# Designing a minibinder against primosomal replication protein N

The target was primosomal replication protein N from Pseudomonadota.

Target sequence: MANRVELTGQILATSGLRFTPAGVATVEMRLAHGSEQNEAGRPRQVVCEVEAIAFGETARKLSQSPVGSQVSLIGFLDRKSPRSSLLTVHVTDYELI

Starting binder sequence: GWYFARNLTPAKDNPDEGIKVRVKIDGDILYLQQDDEISIGILKDGVYEFDPDDNPFIEDAEVIEEDDDLYLLLTEFYLGSFLFLLEEQ

The predicted pose of the binder on its target:
């Protein structure tokens, strides 16, 4: 079953490295995305913000990226919490650009 | 009173983090303190259920008594379950 997000953006905000009660590393971020996409045969500008979260080793590494960094991330969409309809990108891999 | 919660099943990624967790059990209410923040679990069907809007990581907690020792089995959303030994202060 497919659920894969690939997205480039600039880090606007970061929680910094934090830990869950059980000691699992985590970081939350908000990214600014801008691109030109073809939709219904027409080019249009895309300007939006995306929330992202990471856990474990990915969180440790990603948390070292300061606000303003350009990143290319790969992850999947899931709810922010089991009771939320808000989505976030759960980051599984990333690269600084 | 309050217990120190010592993690007996450290996370694979962060086995030696100095995270201080304290727990107080008051009947149907369990207080879990991490640093200066307190999360509240309400007893329902044998486990303390936490509000994900209050704490996004904790799903539930189960208190387990074995002989003279008291344990907490803490389940975190997406991350699994972790066993803590509760130590009196």
């Amino acid at each position: 079953m497919a659920n894969r997000v690939e997205l480039t953006g600039q880090i606007l905000a970061t929680s910094g490295l934090r830990f869950t009660p059980a000691g699992v590393a985590t970081v939350e971020m908000r990214l600014a995305h801008g691109s030109e996409q073809n939709e219904a045969g027409r080019p249009r500008q895309v300007v939006c913000e995306v929330e992202a979260i990471a856990f474990g080793e990915t969180a440790r590494k990603l948390s070292q990226s300061p606000v303003g960094s350009q990143v290319s991330l790969i992850g999947f969409l899931d709810r922010k919490s089991p009771r939320s309809s808000l989505l976030t990108v759960h980051v599984t891999d990333y690269e600084l650009i | 009173g309050w217990y120190f919660a010592r993690n007996l099943t450290p996370a694979k990624d962060n086995p030696d983090e100095g995270i201080k967790v304290r727990v107080k059990i008051d009947g149907d209410i369990l207080y879990l303190q991490q640093d200066d923040e307190i999360s509240i679990g309400i007893l329902k069907d044998g486990v303390y259920e936490f509000d994900p809007d209050d704490n996004p990581f904790i799903e539930d907690a189960e208190v387990i008594e074995e002989d003279d020792d008291l344990y907490l089995l803490l389940t975190e959303f997406y991350l699994g379950s972790f066993l803590f030994l509760l130590e009196e202060q």

Every structure and effect on binding described here was predicted by computation rather than measured.

## Binder loops and the target's Phe55

The first candidate put proline in place of Asn14 and leucine in place of Phe57, and predicted affinity increased. The binder's position 14 still hydrogen-bonded to the target's Arg60, now through its backbone, and neighbouring Asp13 joined it. Leu57 kept only the target's Phe55 from a broader set of contacts. Proline may have steadied the loop, though neither mutation was isolated. This became the running best.

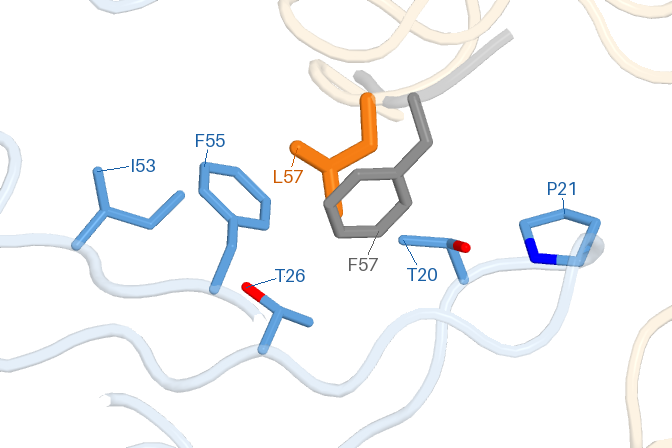
Leucine (new, orange) in place of Phe57 (old, gray), with target residues including Thr26 and Phe55 in blue. In every panel, a dashed line is a polar contact in that particular model; the text goes by what most predictions agree on, which may be fewer bonds.

Methionine in place of Asn7, lysine in place of Pro15 and asparagine in place of Tyr78 decreased predicted affinity. Met7 lost a hydrogen bond to the target's Ala22 backbone, and Lys15 left the target's Phe19 and Gly23. Asn78 hydrogen-bonded to the target's Asp78, probably poor compensation for a ring that had also reached Phe55 and His90.

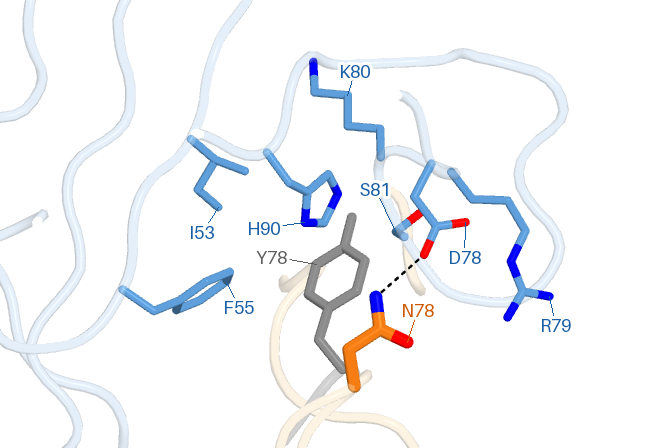
Asparagine in place of Tyr78, near the target's Phe55, Asp78 and His90.

With phenylalanine in place of Leu74 and methionine in place of Leu79, predicted affinity decreased sharply. Both strand positions kept their target partners: Pro21 for the first, Val24 and Phe55 for the second. However, the binder's Ile58 and Tyr78 lost contacts, suggesting that the new shapes disturbed nearby packing.

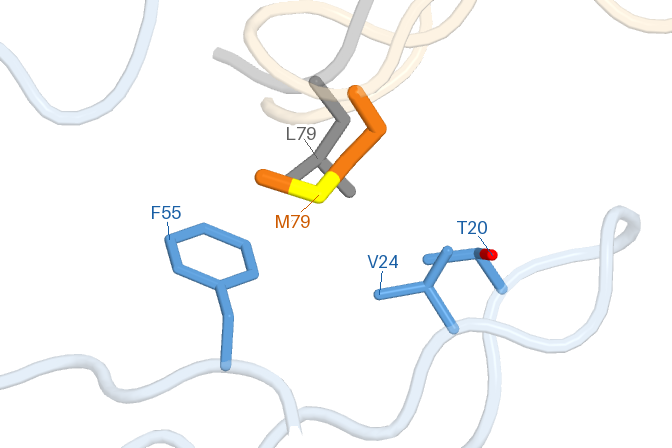
Methionine in place of Leu79, with the target's Thr20, Val24 and Phe55.

Phenylalanine in place of both Pro14 and Leu57, with leucine in place of Pro52, was predicted to be damaging. Phe57 regained the target's Thr20 and Thr26, but the binder's backbone hydrogen bonds to Arg60 disappeared, and Leu52 missed the target's Arg83. Larger hydrophobic side chains apparently did not offset those losses.

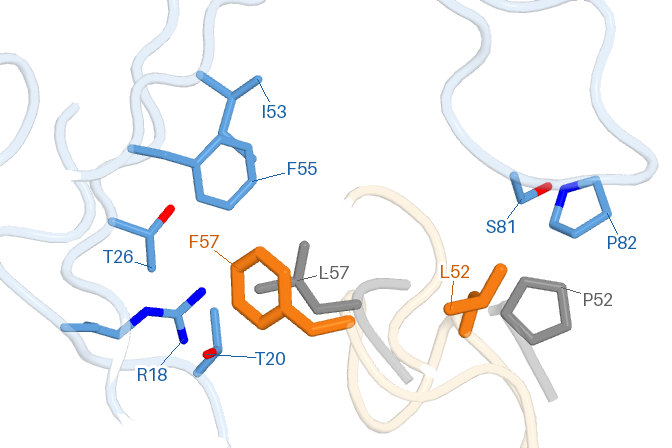
Phenylalanine in place of Leu57 and leucine in place of Pro52, near the target's Phe55, Ser81 and Pro82.

## The target's Phe19–Val24 stretch and its flanks

Aspartate in place of Pro15, valine in place of Ile19 and glutamine in place of Phe82 were predicted to be severely damaging. No reliable binding arrangement emerged. The original residues had covered the target's Phe19, Pro21, Ala22 and Gly23, so smaller or more polar replacements plausibly weakened this nonpolar contact.

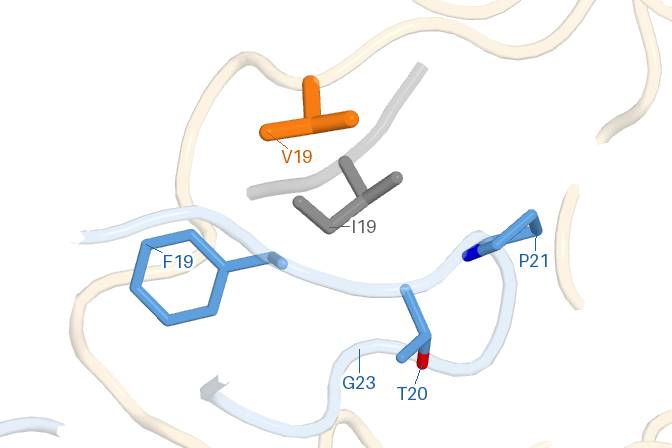
Valine in place of Ile19, beside the target's Phe19, Pro21 and Gly23.

Glutamate in place of both Pro14 and Pro52, with phenylalanine in place of Ile19, was predicted to be tolerated, leaving the running best unchanged. Glu14 formed a salt bridge with the target's Arg60, Glu52 hydrogen-bonded to its Ser81 and Arg83, and the new ring lay against its Pro21 and Gly23. These gains may have been balanced by lost loop rigidity and the loss of the binder's Asp13 hydrogen bond.

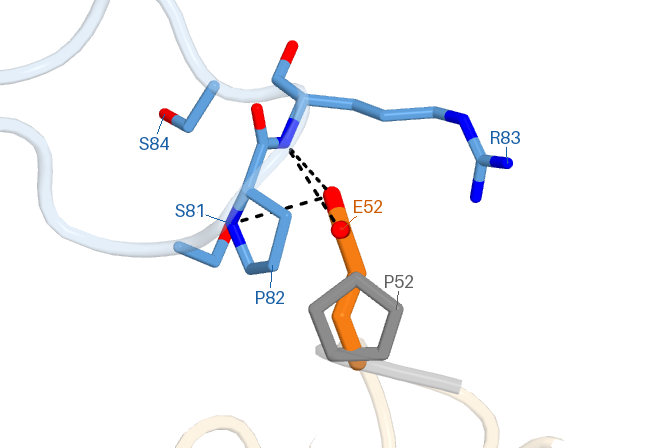
Glutamate in place of Pro52, alongside target residues Ser81 to Ser84.

Predicted affinity decreased steeply with threonine in place of Val21, methionine in place of Glu76 and tyrosine in place of Leu79. The complex could not be placed with confidence. Glu76 had hydrogen-bonded to the target's Thr20 and Ala22 backbone, a role methionine would fill poorly. The other two mutations brought hydroxyl groups to nonpolar contacts with the target's Pro21, Val24 and Phe55.

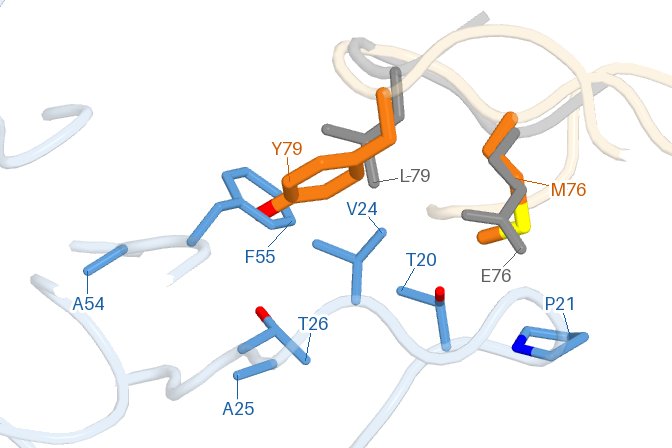
Tyrosine in place of Leu79 and methionine in place of Glu76, laid onto the earlier design's pose near the target's Thr20, Val24 and Phe55.

For proline in place of Asp13 and methionine in place of Leu57, predicted affinity decreased. Pro13 retained the backbone hydrogen bond to the target's Arg60, and Met57 still met its Phe55. The binder's Tyr78, however, shifted from the target's Phe55 and Asp78 towards Ser81 and Pro82. That shift, or removing a negative charge near Arg60, could have contributed.

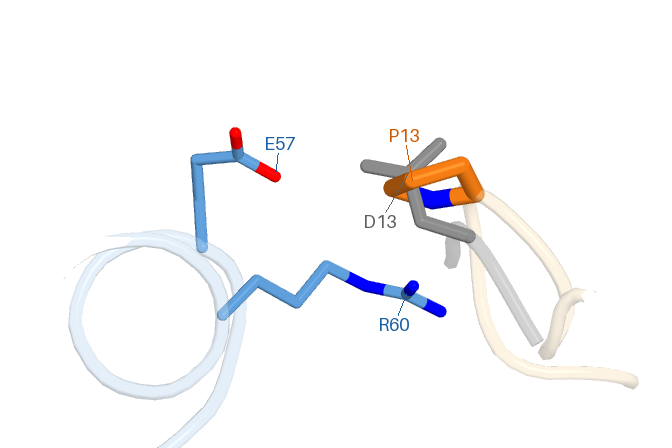
Proline in place of Asp13, with the target's Glu57 and Arg60.

A candidate with methionine in place of Glu49, tyrosine in place of Leu74 and arginine in place of Phe82 was predicted to be highly damaging. Position 49 made no lasting target contact either way. Tyr74 and Arg82 still touched the target's Pro21 and Ala22, but the binder's Ile58 again lost Pro21. Both aromatic replacements of Leu74 accompanied that loss, suggesting crowding, and arginine probably suited Ala22 poorly.

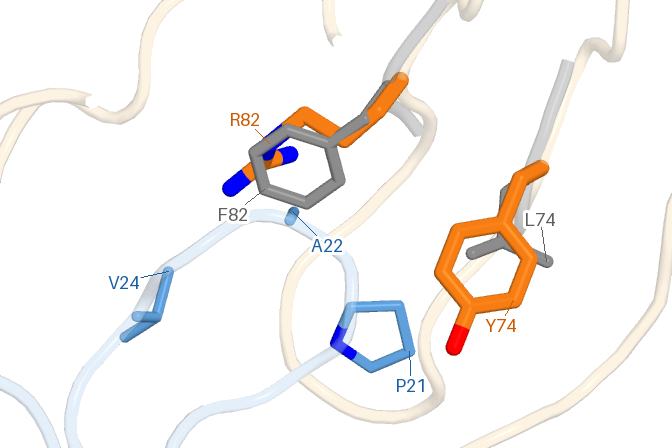
Arginine in place of Phe82 and tyrosine in place of Leu74, near the target's Pro21, Ala22 and Val24.

## Around the target's Pro21 and His90

Proline in place of Ala11, lysine in place of Asn55 and phenylalanine in place of Pro56 were together predicted to be advantageous. Pro11 settled against the target's Ala22, Gly23 and Val24, which alanine had only grazed. Phe56 reached the target's Pro21, while Lys55 merely brushed its Arg18. Fuller nonpolar coverage was the likely benefit, and all three mutations entered the running best.

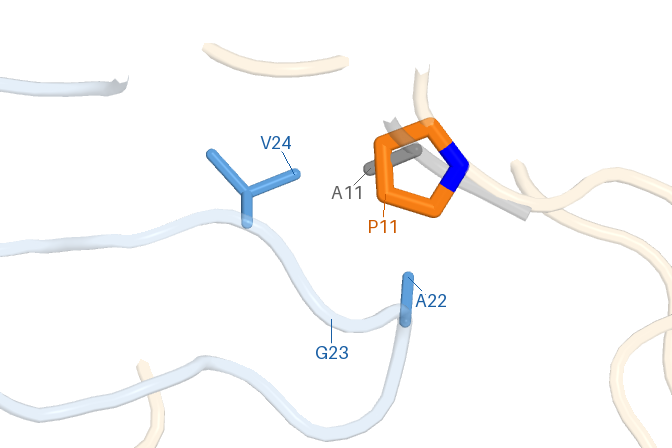
Proline in place of Ala11, beside the target's Ala22, Gly23 and Val24.

Tryptophan in place of both Leu32 and Tyr78 greatly decreased predicted affinity. Trp32 still touched the target's Pro21, but the binder's Val21 no longer did, as though crowded out. Trp78 lay against the target's Phe55 and His90 without the tyrosine's hydrogen bonds to the Arg79 and Lys80 backbone. Either mutation could have been responsible.

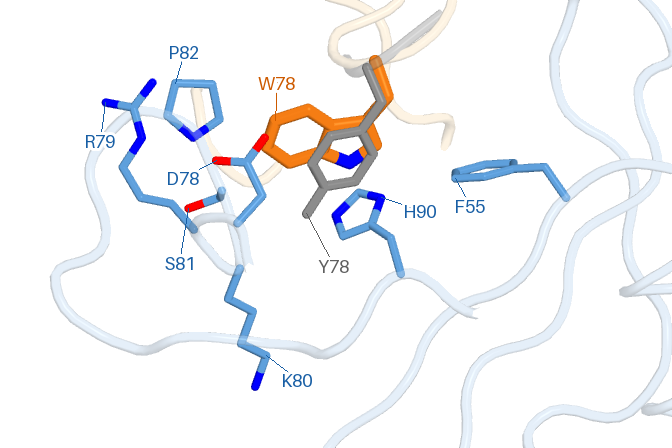
Tryptophan in place of Tyr78, among the target's Phe55, Lys80, Ser81 and His90.

Predicted affinity decreased with alanine in place of Pro10, methionine in place of Lys55 and tyrosine in place of Phe56. Met55 gained contact with the target's Arg18, and Tyr56 stayed on its Pro21. Ala10 lost a faint contact with the target's Ala22, and the binder's Pro11 left Val24, perhaps because their loop had loosened.

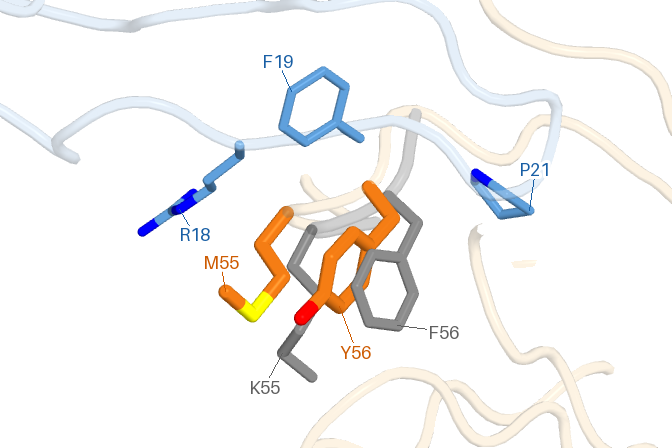
Tyrosine in place of Phe56 and methionine in place of Lys55, with the target's Arg18, Phe19 and Pro21.

The combination of phenylalanine in place of Leu32, leucine in place of Phe56 and serine in place of Tyr78 was predicted to be damaging. Both new hydrophobic residues kept the target's Pro21. Ser78 retained only the target's Phe55, giving up Asp78, His90 and two backbone partners. Like asparagine, it was probably too small for this surface.

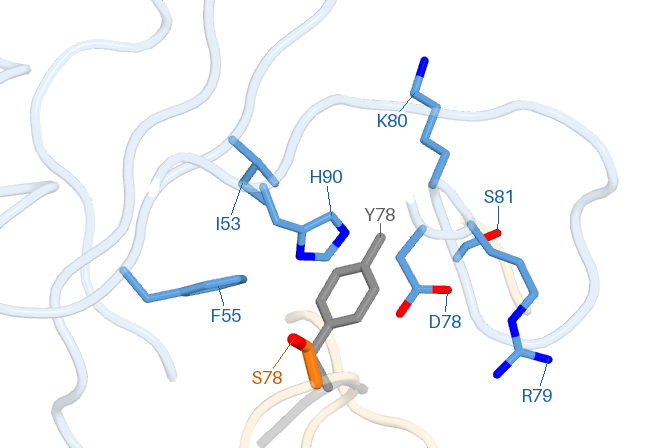
Serine in place of Tyr78, near the target's Phe55, Asp78 and His90.

Isoleucine in place of Val21 and leucine in place of Gln34 left predicted affinity about the same, and neither was kept. Ile21 stayed against the target's Pro21, and Leu34 joined it, surrendering a hydrogen bond to the target's Phe19 backbone. The binder's Leu32 lost Pro21, so contacts seemed to be redistributed with little net gain.

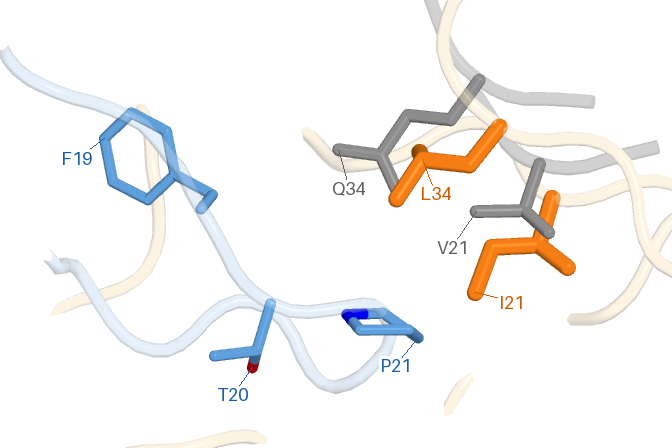
Leucine in place of Gln34 and isoleucine in place of Val21, by the target's Phe19, Thr20 and Pro21.

Isoleucine in place of Val21, threonine in place of Ile58 and aspartate in place of Glu76 were predicted to be severely damaging. No dependable complex was found. Since Ile21 had appeared in a tolerated candidate, the other mutations were likelier causes. Threonine offered the target's Pro21 less nonpolar surface, and aspartate may have been too short to bridge its Thr20 and Ala22.

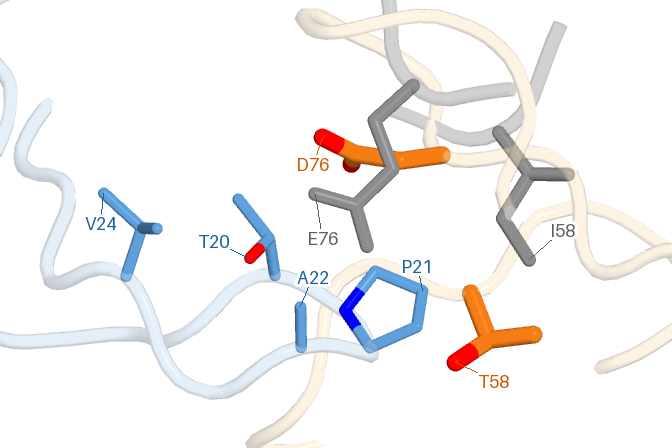
Aspartate in place of Glu76 and threonine in place of Ile58, near the target's Thr20, Pro21 and Ala22.

With arginine in place of Asp16, isoleucine in place of Glu49 and tryptophan in place of Tyr78, predicted affinity increased. This time Trp78 preserved the hydrogen bonds to the target's Arg79 and Lys80 backbone, kept Asp78 and His90, and exchanged Phe55 for Ser81 and Pro82. Its earlier setback may therefore have reflected its pairing with Trp32. Ile49 only skimmed the target's Arg83, and Arg16 sat near the like-charged Arg60, so their own contacts explained little. Elsewhere, the binder's Glu37 gained a salt bridge to the target's Arg18. All three mutations were kept.

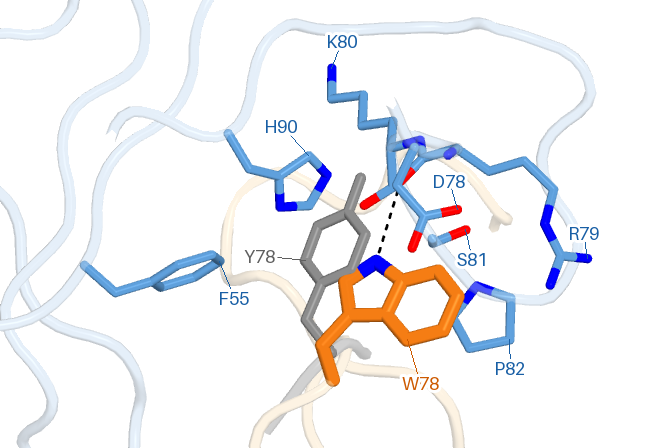
Tryptophan in place of Tyr78, with the target's Asp78 to Pro82 and His90.

## The whole interface

That candidate was the best overall, with a confidently modelled interface and far higher predicted affinity than the starting binder. It carried eight mutations, to Pro11, Pro14, Arg16, Ile49, Lys55, Phe56, Leu57 and Trp78.

Final binder sequence: GWYFARNLTPPKDPPREGIKVRVKIDGDILYLQQDDEISIGILKDGVYIFDPDDKFLIEDAEVIEEDDDLYLLLTEFWLGSFLFLLEEQ

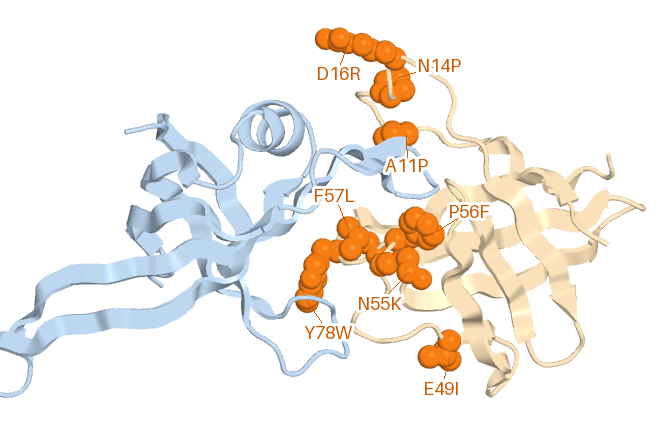
The final complex, with the target pale blue, the binder pale orange and side chains differing from the start as orange spheres.

Although mutations were never tested singly, the predictions favored a close-fitting nonpolar surround for the target's Phe19 to Val24. The binder's Val21, Leu32, Phe56, Ile58 and Leu74 enclosed Pro21, while its Pro11, Pro15, Ile19, Leu79, Phe82 and Phe84 covered neighbouring residues. Glutamate at binder position 76 supplied hydrogen bonds to the target's Thr20 and Ala22.

At the flanks, the predictions favored leucine at binder position 57 against the target's Phe55, acidic residues near its Arg18 and Arg60, and a large, hydrogen-bonding aromatic at binder position 78 beside its His90. They disfavored aromatics at binder positions 32 and 74, polar residues at 15, 58 and 82, small residues at 78, and the replacements tried for Glu76 and Leu79.